Designing a minibinder against Brochothrix pullulanase

The target is pullulanase from Brochothrix, possibly a single domain of it.

Target sequence: MELLSHTMDLLFDPTGIIEGERFEFFINFTVDEDDELYEANGLELRVLIGKKDENIRLITYHIRSIAKDTQIDIALDEDEEAEILAYCSAKITEQ

Starting binder: GRYPWDDFDAMIIELIIGLASNDENVEYYLDQFEKAARESENYEEKMELYREFRERIEEYRARQ

This is the structural model for those sequences.
Amino acid sequence: MELLSHTMDLLFDPTGIIEGERFEFFINFTVDEDDELYEANGLELRVLIGKKDENIRLITYHIRSIAKDTQIDIALDEDEEAEILAYCSAKITEQ
Amino acid sequence: GRYPWDDFDAMIIELIIGLASNDENVEYYLDQFEKAARESENYEEKMELYREFRERIEEYRARQ
């Protein structure tokens, strides 16, 4: 799995109920041609991240086929989830 | 993992995204939240949280 580019948004909570911060990432990524997820025109992850103090956690993610504009119901494995969390954490803590 | 309310964070985030973008789907997300709360092992806590969100959302929309 190779992460190509991303966008990141700090979400605004109009209710004032949520503790900490919430981020929405869109990550363009690719996988090997032999992977069940493989898409010739690439894939997009939508990732929801929570941050409270120094604690950053993966809330959920969704995989989208860019060409088909449809959600893919195949799950990432634990190593892939850890890689996504590390990537997002690094982007959140950059200057 | 790990708190019961963590299971609800995704739905809560969809609610606040919808509110911030003035999305017509906010009521749908509120209905889904209520349904999930009623089926939750932590029913009392989740229903209290649902009612708090509903009240704050109604107040916010009334001032728009």
């Amino acid at each position: 799995m190779e992460l190509l580019s991303h966008t990141m948004d700090l979400l605004f909570d109009p209710t004032g109920i949520i503790e900490g911060e919430r981020f929405e990432f869109f990550i363009n990524f690719t996988v090997d041609e032999d992977d069940e997820l493989y898409e010739a025109n690439g894939l997009e992850l939508r990732v929801l991240i929570g941050k409270k103090d120094e604690n950053i956690r993966l809330i959920t993610y969704h995989i989208r086929s860019i060409a088909k504009d449809t959600q893919i119901d195949i799950a990432l494995d634990e190593d892939e989830e850890a890689e996504i969390l590390a990537y997002c954490s690094a982007k959140i803590t950059e200057q | 993992g790990r708190y019961p309310w963590d299971d609800f964070d995704a739905m809560i985030i969809e609610l606040i995204i919808g509110l911030a973008s003035n999305d017509e789907n906010v009521e749908y997300y509120l209905d889904q939240f209520e349904k999930a709360a009623r089926e939750s092992e932590n029913y009392e806590e989740k229903m209290e949280l649902y009612r708090e969100f509903r009240e704050r959302i109604e107040e916010y929309r009334a001032r728009q």

All structures and binding effects here are computer predictions, not measurements.

Step 1. Problem: The starting binder is our first reference, the best design so far. We change D to E at position 9, A to M at position 20 and R to P at position 56. In helix 1, D9 forms salt bridges with target R22 and R57 and touches I59, while A20 has no steady contact. In helix 3, R56 hydrogen-bonds to the backbone of target T15 and lies against T15 and I17. What happens? Solution: The set is computed to be strongly unfavorable. No reliable pose emerges, perhaps because proline both removes the arginine's hydrogen bond and disrupts the helix.

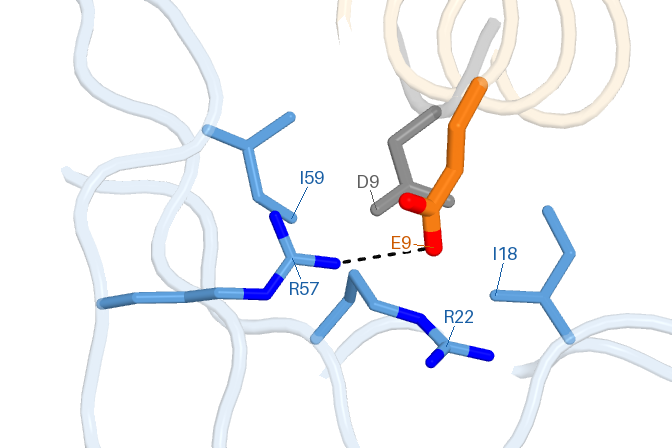
D to E at binder position 9, with the old side chain gray, the new one orange, and target I18, R22, R57 and I59 blue. In every panel, a dashed line is a polar contact in that particular model; the text goes by what most predictions agree on, which may be fewer bonds.

Step 2. Problem: Binder I16 touches target D13 and I18, binder F53 touches target T15 and I17, and binder N25 and R63 have no steady partners. What follows from I to A at position 16, N to A at position 25, F to L at position 53 and R to A at position 63? Solution: Together they are computed to be unfavorable. L53 keeps the old contacts, but A16 loses target I18, and binder D9 loses its R22 salt bridge and I59 contact. These losses may outweigh new packing elsewhere on target I18, L48 and I59.

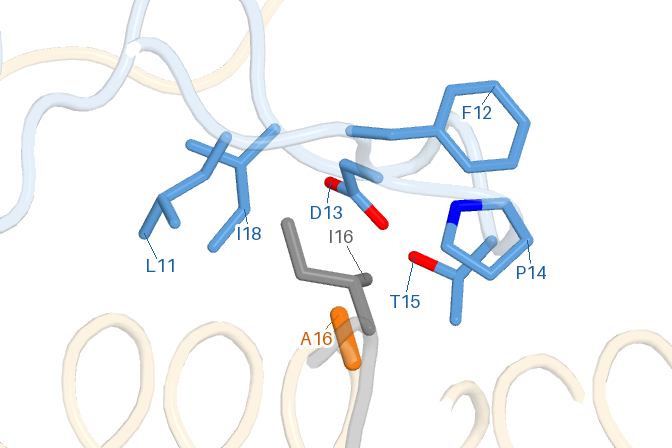
I to A at binder position 16, near target D13, P14 and I18.

Step 3. Problem: Consider I to Y at position 13, E to Y at position 14, I to V at position 17 and I to R at position 57. Binder I13 rests on target R22, L48 and I59, and E14 pairs with target R46. Binder I17 meets target L11, while I57 grazes target T15. How does this fare? Solution: It is computed to be highly unfavorable, with no dependable placement. Crowding by the tyrosines and loss of the salt bridge are plausible causes.

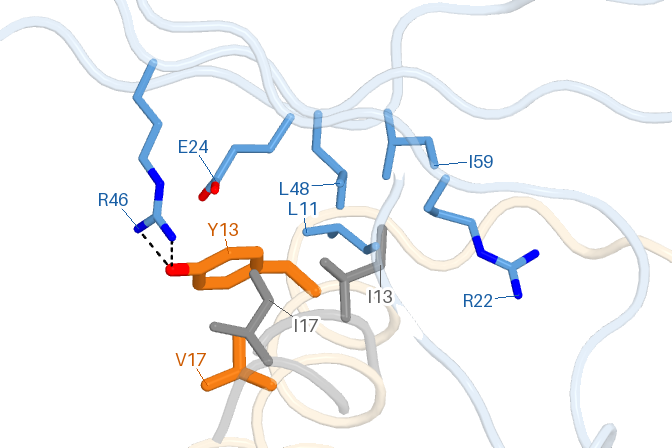
I to Y at binder position 13 and I to V at position 17, with target L11, R22, R46 and L48.

Step 4. Problem: Binder E52, in helix 3, lies against target I17. What does E to L at position 52 do? Solution: This replacement is computed to be favorable and enters the reference. L52 touches the same isoleucine, whose nonpolar side chain probably suits leucine better than a charged glutamate.

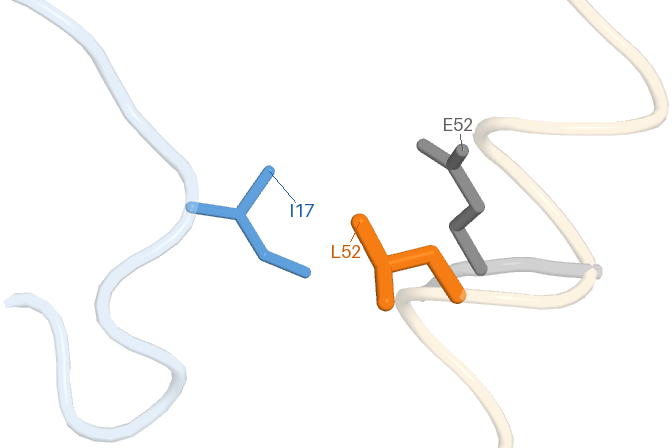
E to L at binder position 52, beside target I17.

Step 5. Problem: Next come I to L at position 12, I to T at position 13 and F to L at position 53. Binder I12 contacts target I18, I13 contacts target R22, L48 and I59, and F53 contacts target T15 and I17. Which way does the prediction move? Solution: The trio is computed to be favorable, and all three are carried forward. L12 keeps target I18, and L53 keeps target I17 but not T15. T13 gives up I59 and adds a hydrogen bond to R22. Binder E14 and I17 now reach target L48, while R56 leaves target I17. A small polar residue may fit well beside the arginine, though its contribution is not isolated.

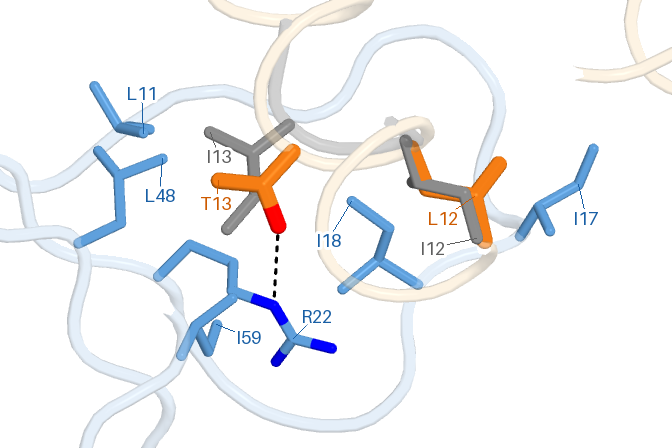
I to T at binder position 13 and I to L at position 12, with target I18, R22, L48 and I59.

Step 6. Problem: Binder T13 hydrogen-bonds to target R22, binder I17 lies on target L11 and L48, and L52 meets target I17. What about T to Y at position 13, I to D at position 17 and L to M at position 52? Solution: This is computed to be strongly unfavorable, and the pose becomes uncertain. Tyrosine may be too large, and aspartate would put a charge against leucines.

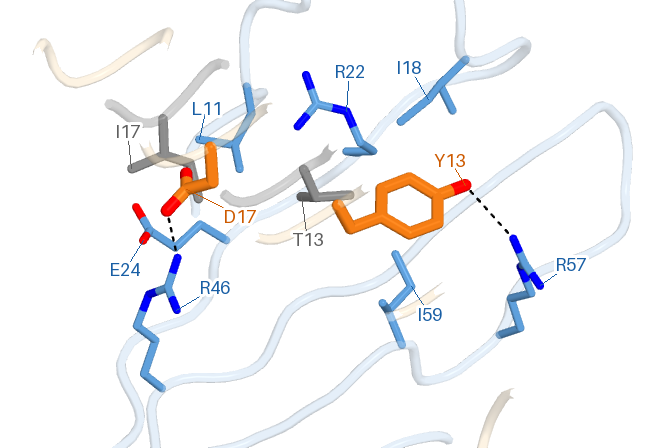
T to Y at binder position 13 and I to D at position 17, near target L11, R22 and R46.

Step 7. Problem: Binder Y60, in helix 3, rests on target P14. How does Y to L at position 60 compare? Solution: Leucine is computed to be unfavorable, so tyrosine stays. L60 reaches target T15 as well as P14, so the contacts alone do not explain the result. Aromatic rings often stack well on proline, which may matter here.

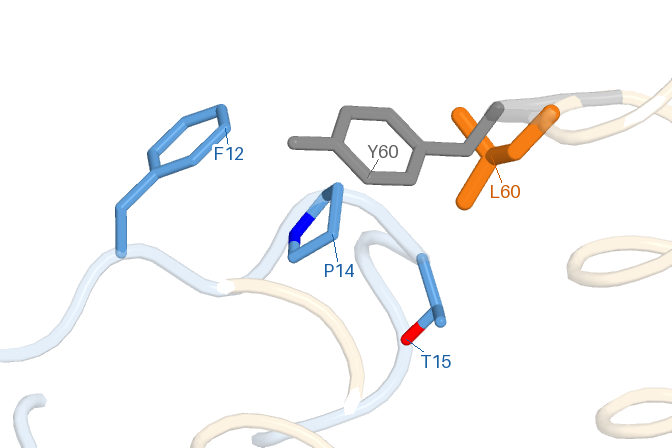
Y to L at binder position 60, with target F12, P14 and T15.

Step 8. Problem: Take L to F at position 12, T to E at position 13, E to Q at position 14 and I to L at position 17. In order, the old residues touch target I18, hydrogen-bond to R22, form a salt bridge with R46, and cover L11 and L48. What do you expect? Solution: The combination is computed to be very unfavorable. No trustworthy complex forms in the model. Glutamate could in principle pair with R22, but altered packing and the loss of charge opposite R46 may dominate.

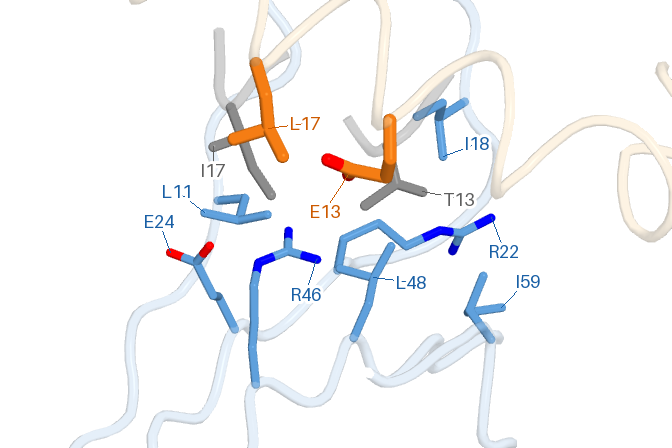
T to E at binder position 13 and I to L at position 17, with target L11, R22, R46 and L48.

Step 9. Problem: Binder G1 has no steady contact, T13 engages target R22 and L48, and L52 touches target I17. What comes of G to R at position 1, T to D at position 13 and L to V at position 52? Solution: By a wide margin, these are computed to be unfavorable, leaving no reliable pose. Aspartate lacks threonine's methyl group and may sit poorly beside L48, although the other replacements could contribute.

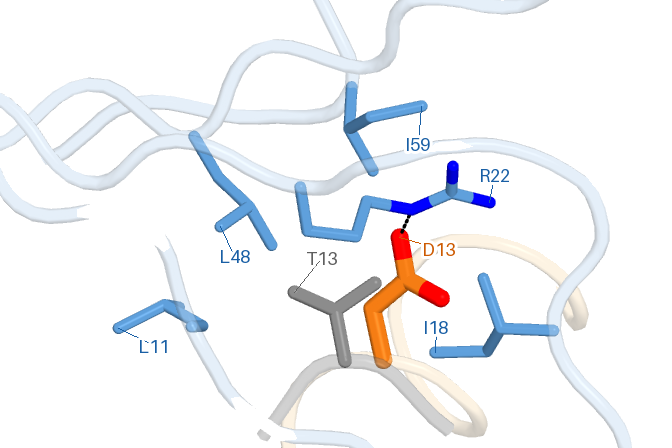
T to D at binder position 13, near target R22, L48 and I59.

Step 10. Problem: We change Y to F at position 3, L to G at position 12, L to P at position 49 and Y to F at position 60. Binder Y3, in a loop, has no steady partner, while L12, L49 and Y60 touch target I18, I17 and P14, respectively. What is the net effect? Solution: It is computed to be strongly unfavorable. F3 gains target I17 and F60 keeps P14, but G12 and P49 only brush their partners. Glycine and proline probably cost both packing and helix stability.

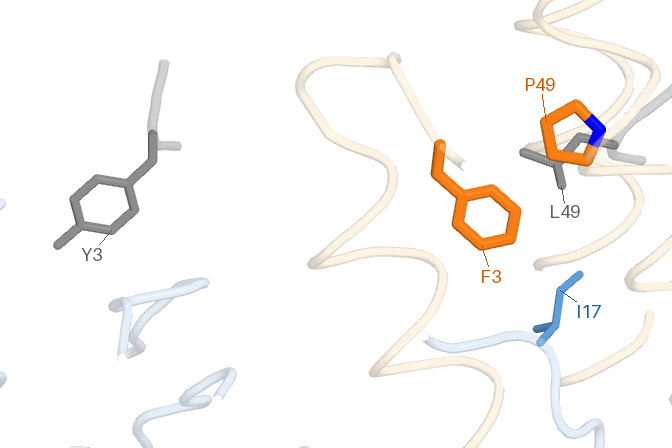
Y to F at binder position 3 and L to P at position 49, near target I17, with the old binder laid onto the new pose.

Step 11. Problem: Binder T13 bonds to target R22, I16 lies among target L11, D13, P14 and I18, and binder I17 covers target L11 and L48. How do T to Y at position 13, I to L at position 16 and I to Y at position 17 fare? Solution: They are computed to be highly unfavorable. The binder cannot be placed with confidence, possibly because the rings keep helix 1 from settling against the target.

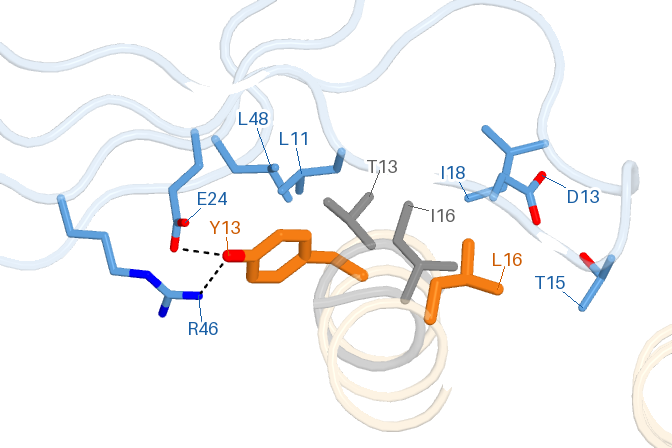
T to Y at binder position 13 and I to L at position 16, with target L11, D13, I18 and L48.

Step 12. Problem: Now take Y to P at position 3, W to Y at position 5, I to A at position 16 and S to R at position 21. Binder Y3 and S21 lack steady contacts, W5 touches target R57, and I16 meets target L11, D13, P14 and I18. What results? Solution: The set is computed to be favorable, and all four join the reference. The pose shifts, R21 forms a salt bridge with target E24, and binder A20 reaches target P14. A16 retains only D13, while P3 and Y5 have no steady partners. The new charge pair may help, and alanine may permit the shift, but the same alanine appears in unfavorable step 2, so it cannot be credited alone.

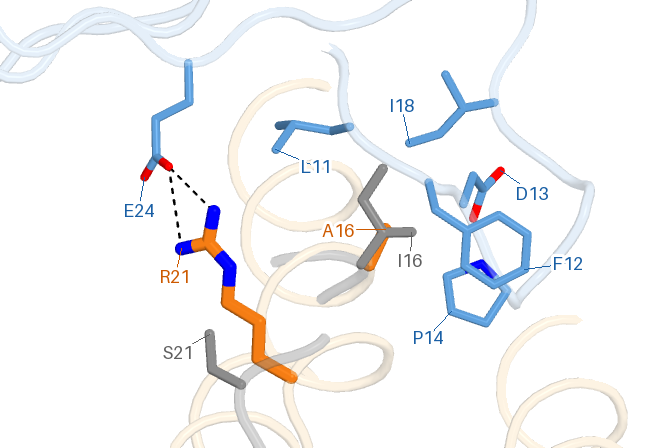
I to A at binder position 16 and S to R at position 21, with target D13, P14 and E24.

Step 13. Problem: Binder G1 skims the target around H62 and I72, R2 touches target Y61, T13 bonds to target R22, and E14 pairs with target R46. What follows from G to W at position 1, R to V at position 2, T to Q at position 13 and E to W at position 14? Solution: This variant is computed to be very unfavorable and has no dependable pose. Added bulk near target L48 and removal of the R46 salt bridge are likely contributors.

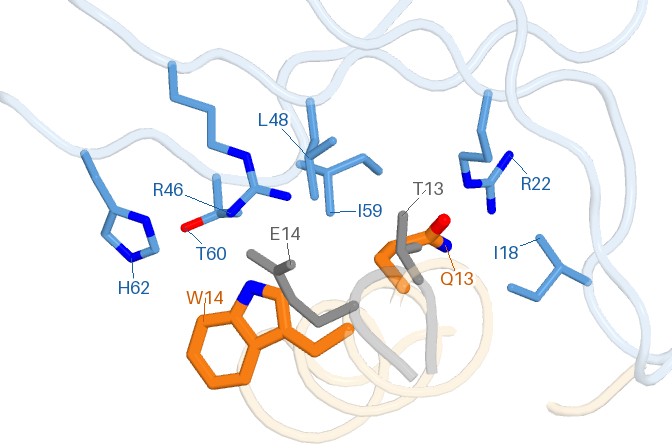
T to Q at binder position 13 and E to W at position 14, near target R22, R46 and L48.

Step 14. Problem: Consider R to H at position 2, Y to I at position 5, A to G at position 10 and R to W at position 56. Binder R2 touches target Y61, Y5 has no steady partner, A10 meets target T60, and R56 bonds to the target T15 backbone. Where does this lead? Solution: The change is computed to be strongly unfavorable. H2 and I5 make no steady contact, and G10 only grazes target I59. W56 lies on target P14 and T15 without the hydrogen bond. Binder L12 and L52 lose target I17, and L53 loses T15, suggesting a looser modelled hold on this target loop.

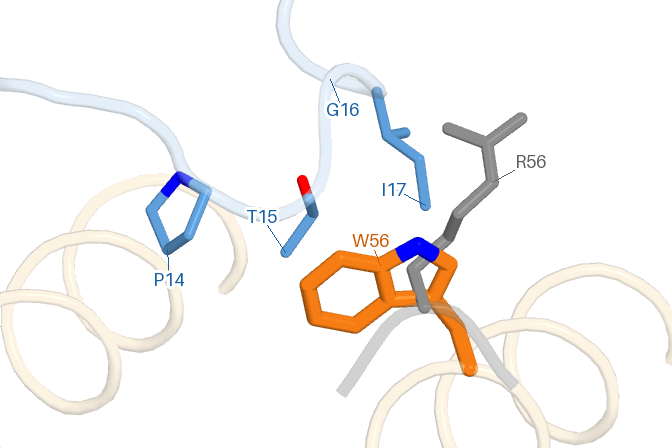
R to W at binder position 56, with target P14, T15, G16 and I17.

Step 15. Problem: Binder P3 has no steady target contact. What does P to Y at position 3, restoring the original residue, do? Solution: It is computed to be about neutral, and the reference keeps proline. Y3 also finds no steady partner, which suggests that this position contributes little to the gain in step 12.

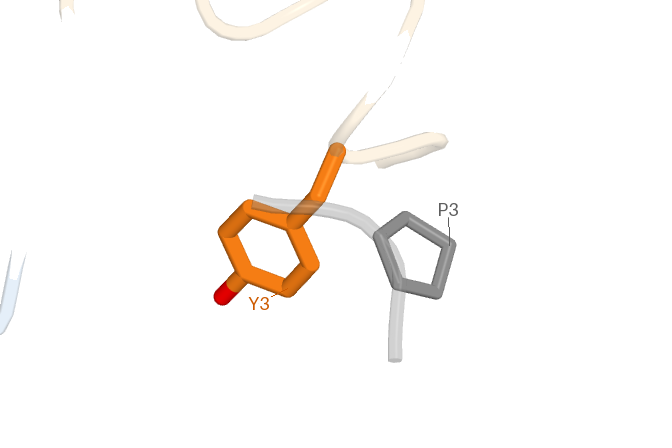
P to Y at binder position 3, with no target residue close enough to draw.

Step 16. Problem: Binder R2 touches target Y61, D9 pairs with target R22 and R57, L19 rests on target P14, and L53 meets target T15 and I17. What about R to A at position 2, D to F at position 9, L to Y at position 19 and L to H at position 53? Solution: These are computed to be highly unfavorable, with no reliable placement. Phenylalanine cannot form the salt bridges, and histidine may suit target I17 less well than leucine does.

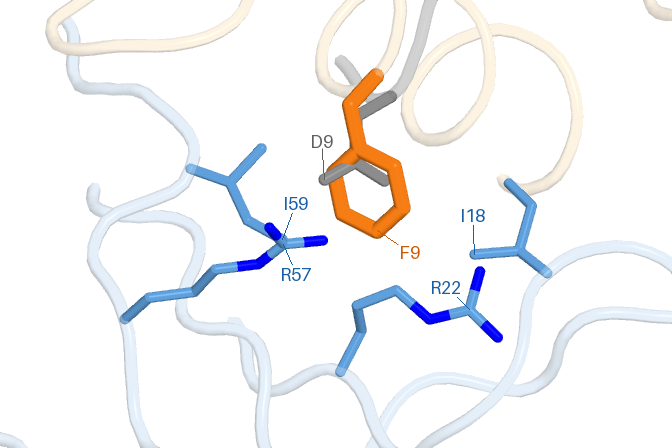
D to F at binder position 9, with target I18, R22, R57 and I59.

The best design is the reference from step 12, which also carries the replacements of steps 4 and 5. It is computed to be far more favorable than the start, and its interface is predicted with confidence.

Final binder: GRPPYDDFDAMLTELAIGLARNDENVEYYLDQFEKAARESENYEEKMELYRLLRERIEEYRARQ

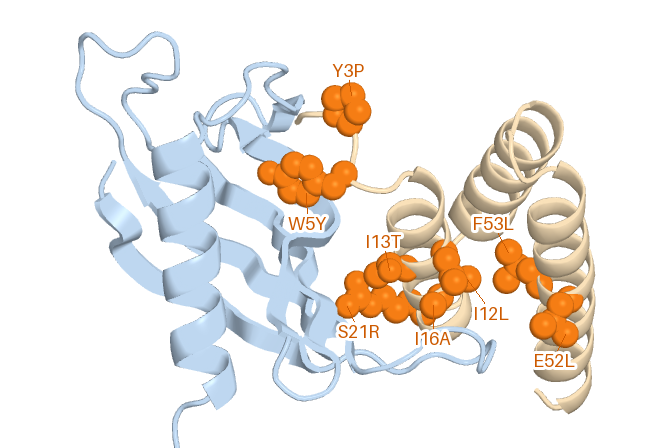
The final complex, with the target pale blue, the binder pale orange and side chains that differ from the start as orange spheres.

What, then, does this target want? Along binder helix 1, the predictions favor complementary charges: D9 facing target R22 and R57, E14 facing R46, and R21 facing E24. Between them, a compact T13 hydrogen-bonds to target R22. Aliphatic binder residues supply the packing, with L12 on target I17 and I18, binder I17 on target L11 and L48, and L19 and A20 on target P14. Alanine is accommodated at binder position 16 in the shifted pose. These preferences are inferred from contacts and grouped replacements.

Along binder helix 3, the predictions favor covering the target loop from P14 to I17. Single replacements support leucine over glutamate at position 52 and tyrosine over leucine at position 60. Binder L53 adds nonpolar packing, and R56 supplies a hydrogen bond to the target T15 backbone.

The predictions go against sets that put large or acidic residues at binder position 13, place a charge or ring at position 17, remove the charges at positions 9, 14 or 56, or introduce glycine or proline into the contacting helices.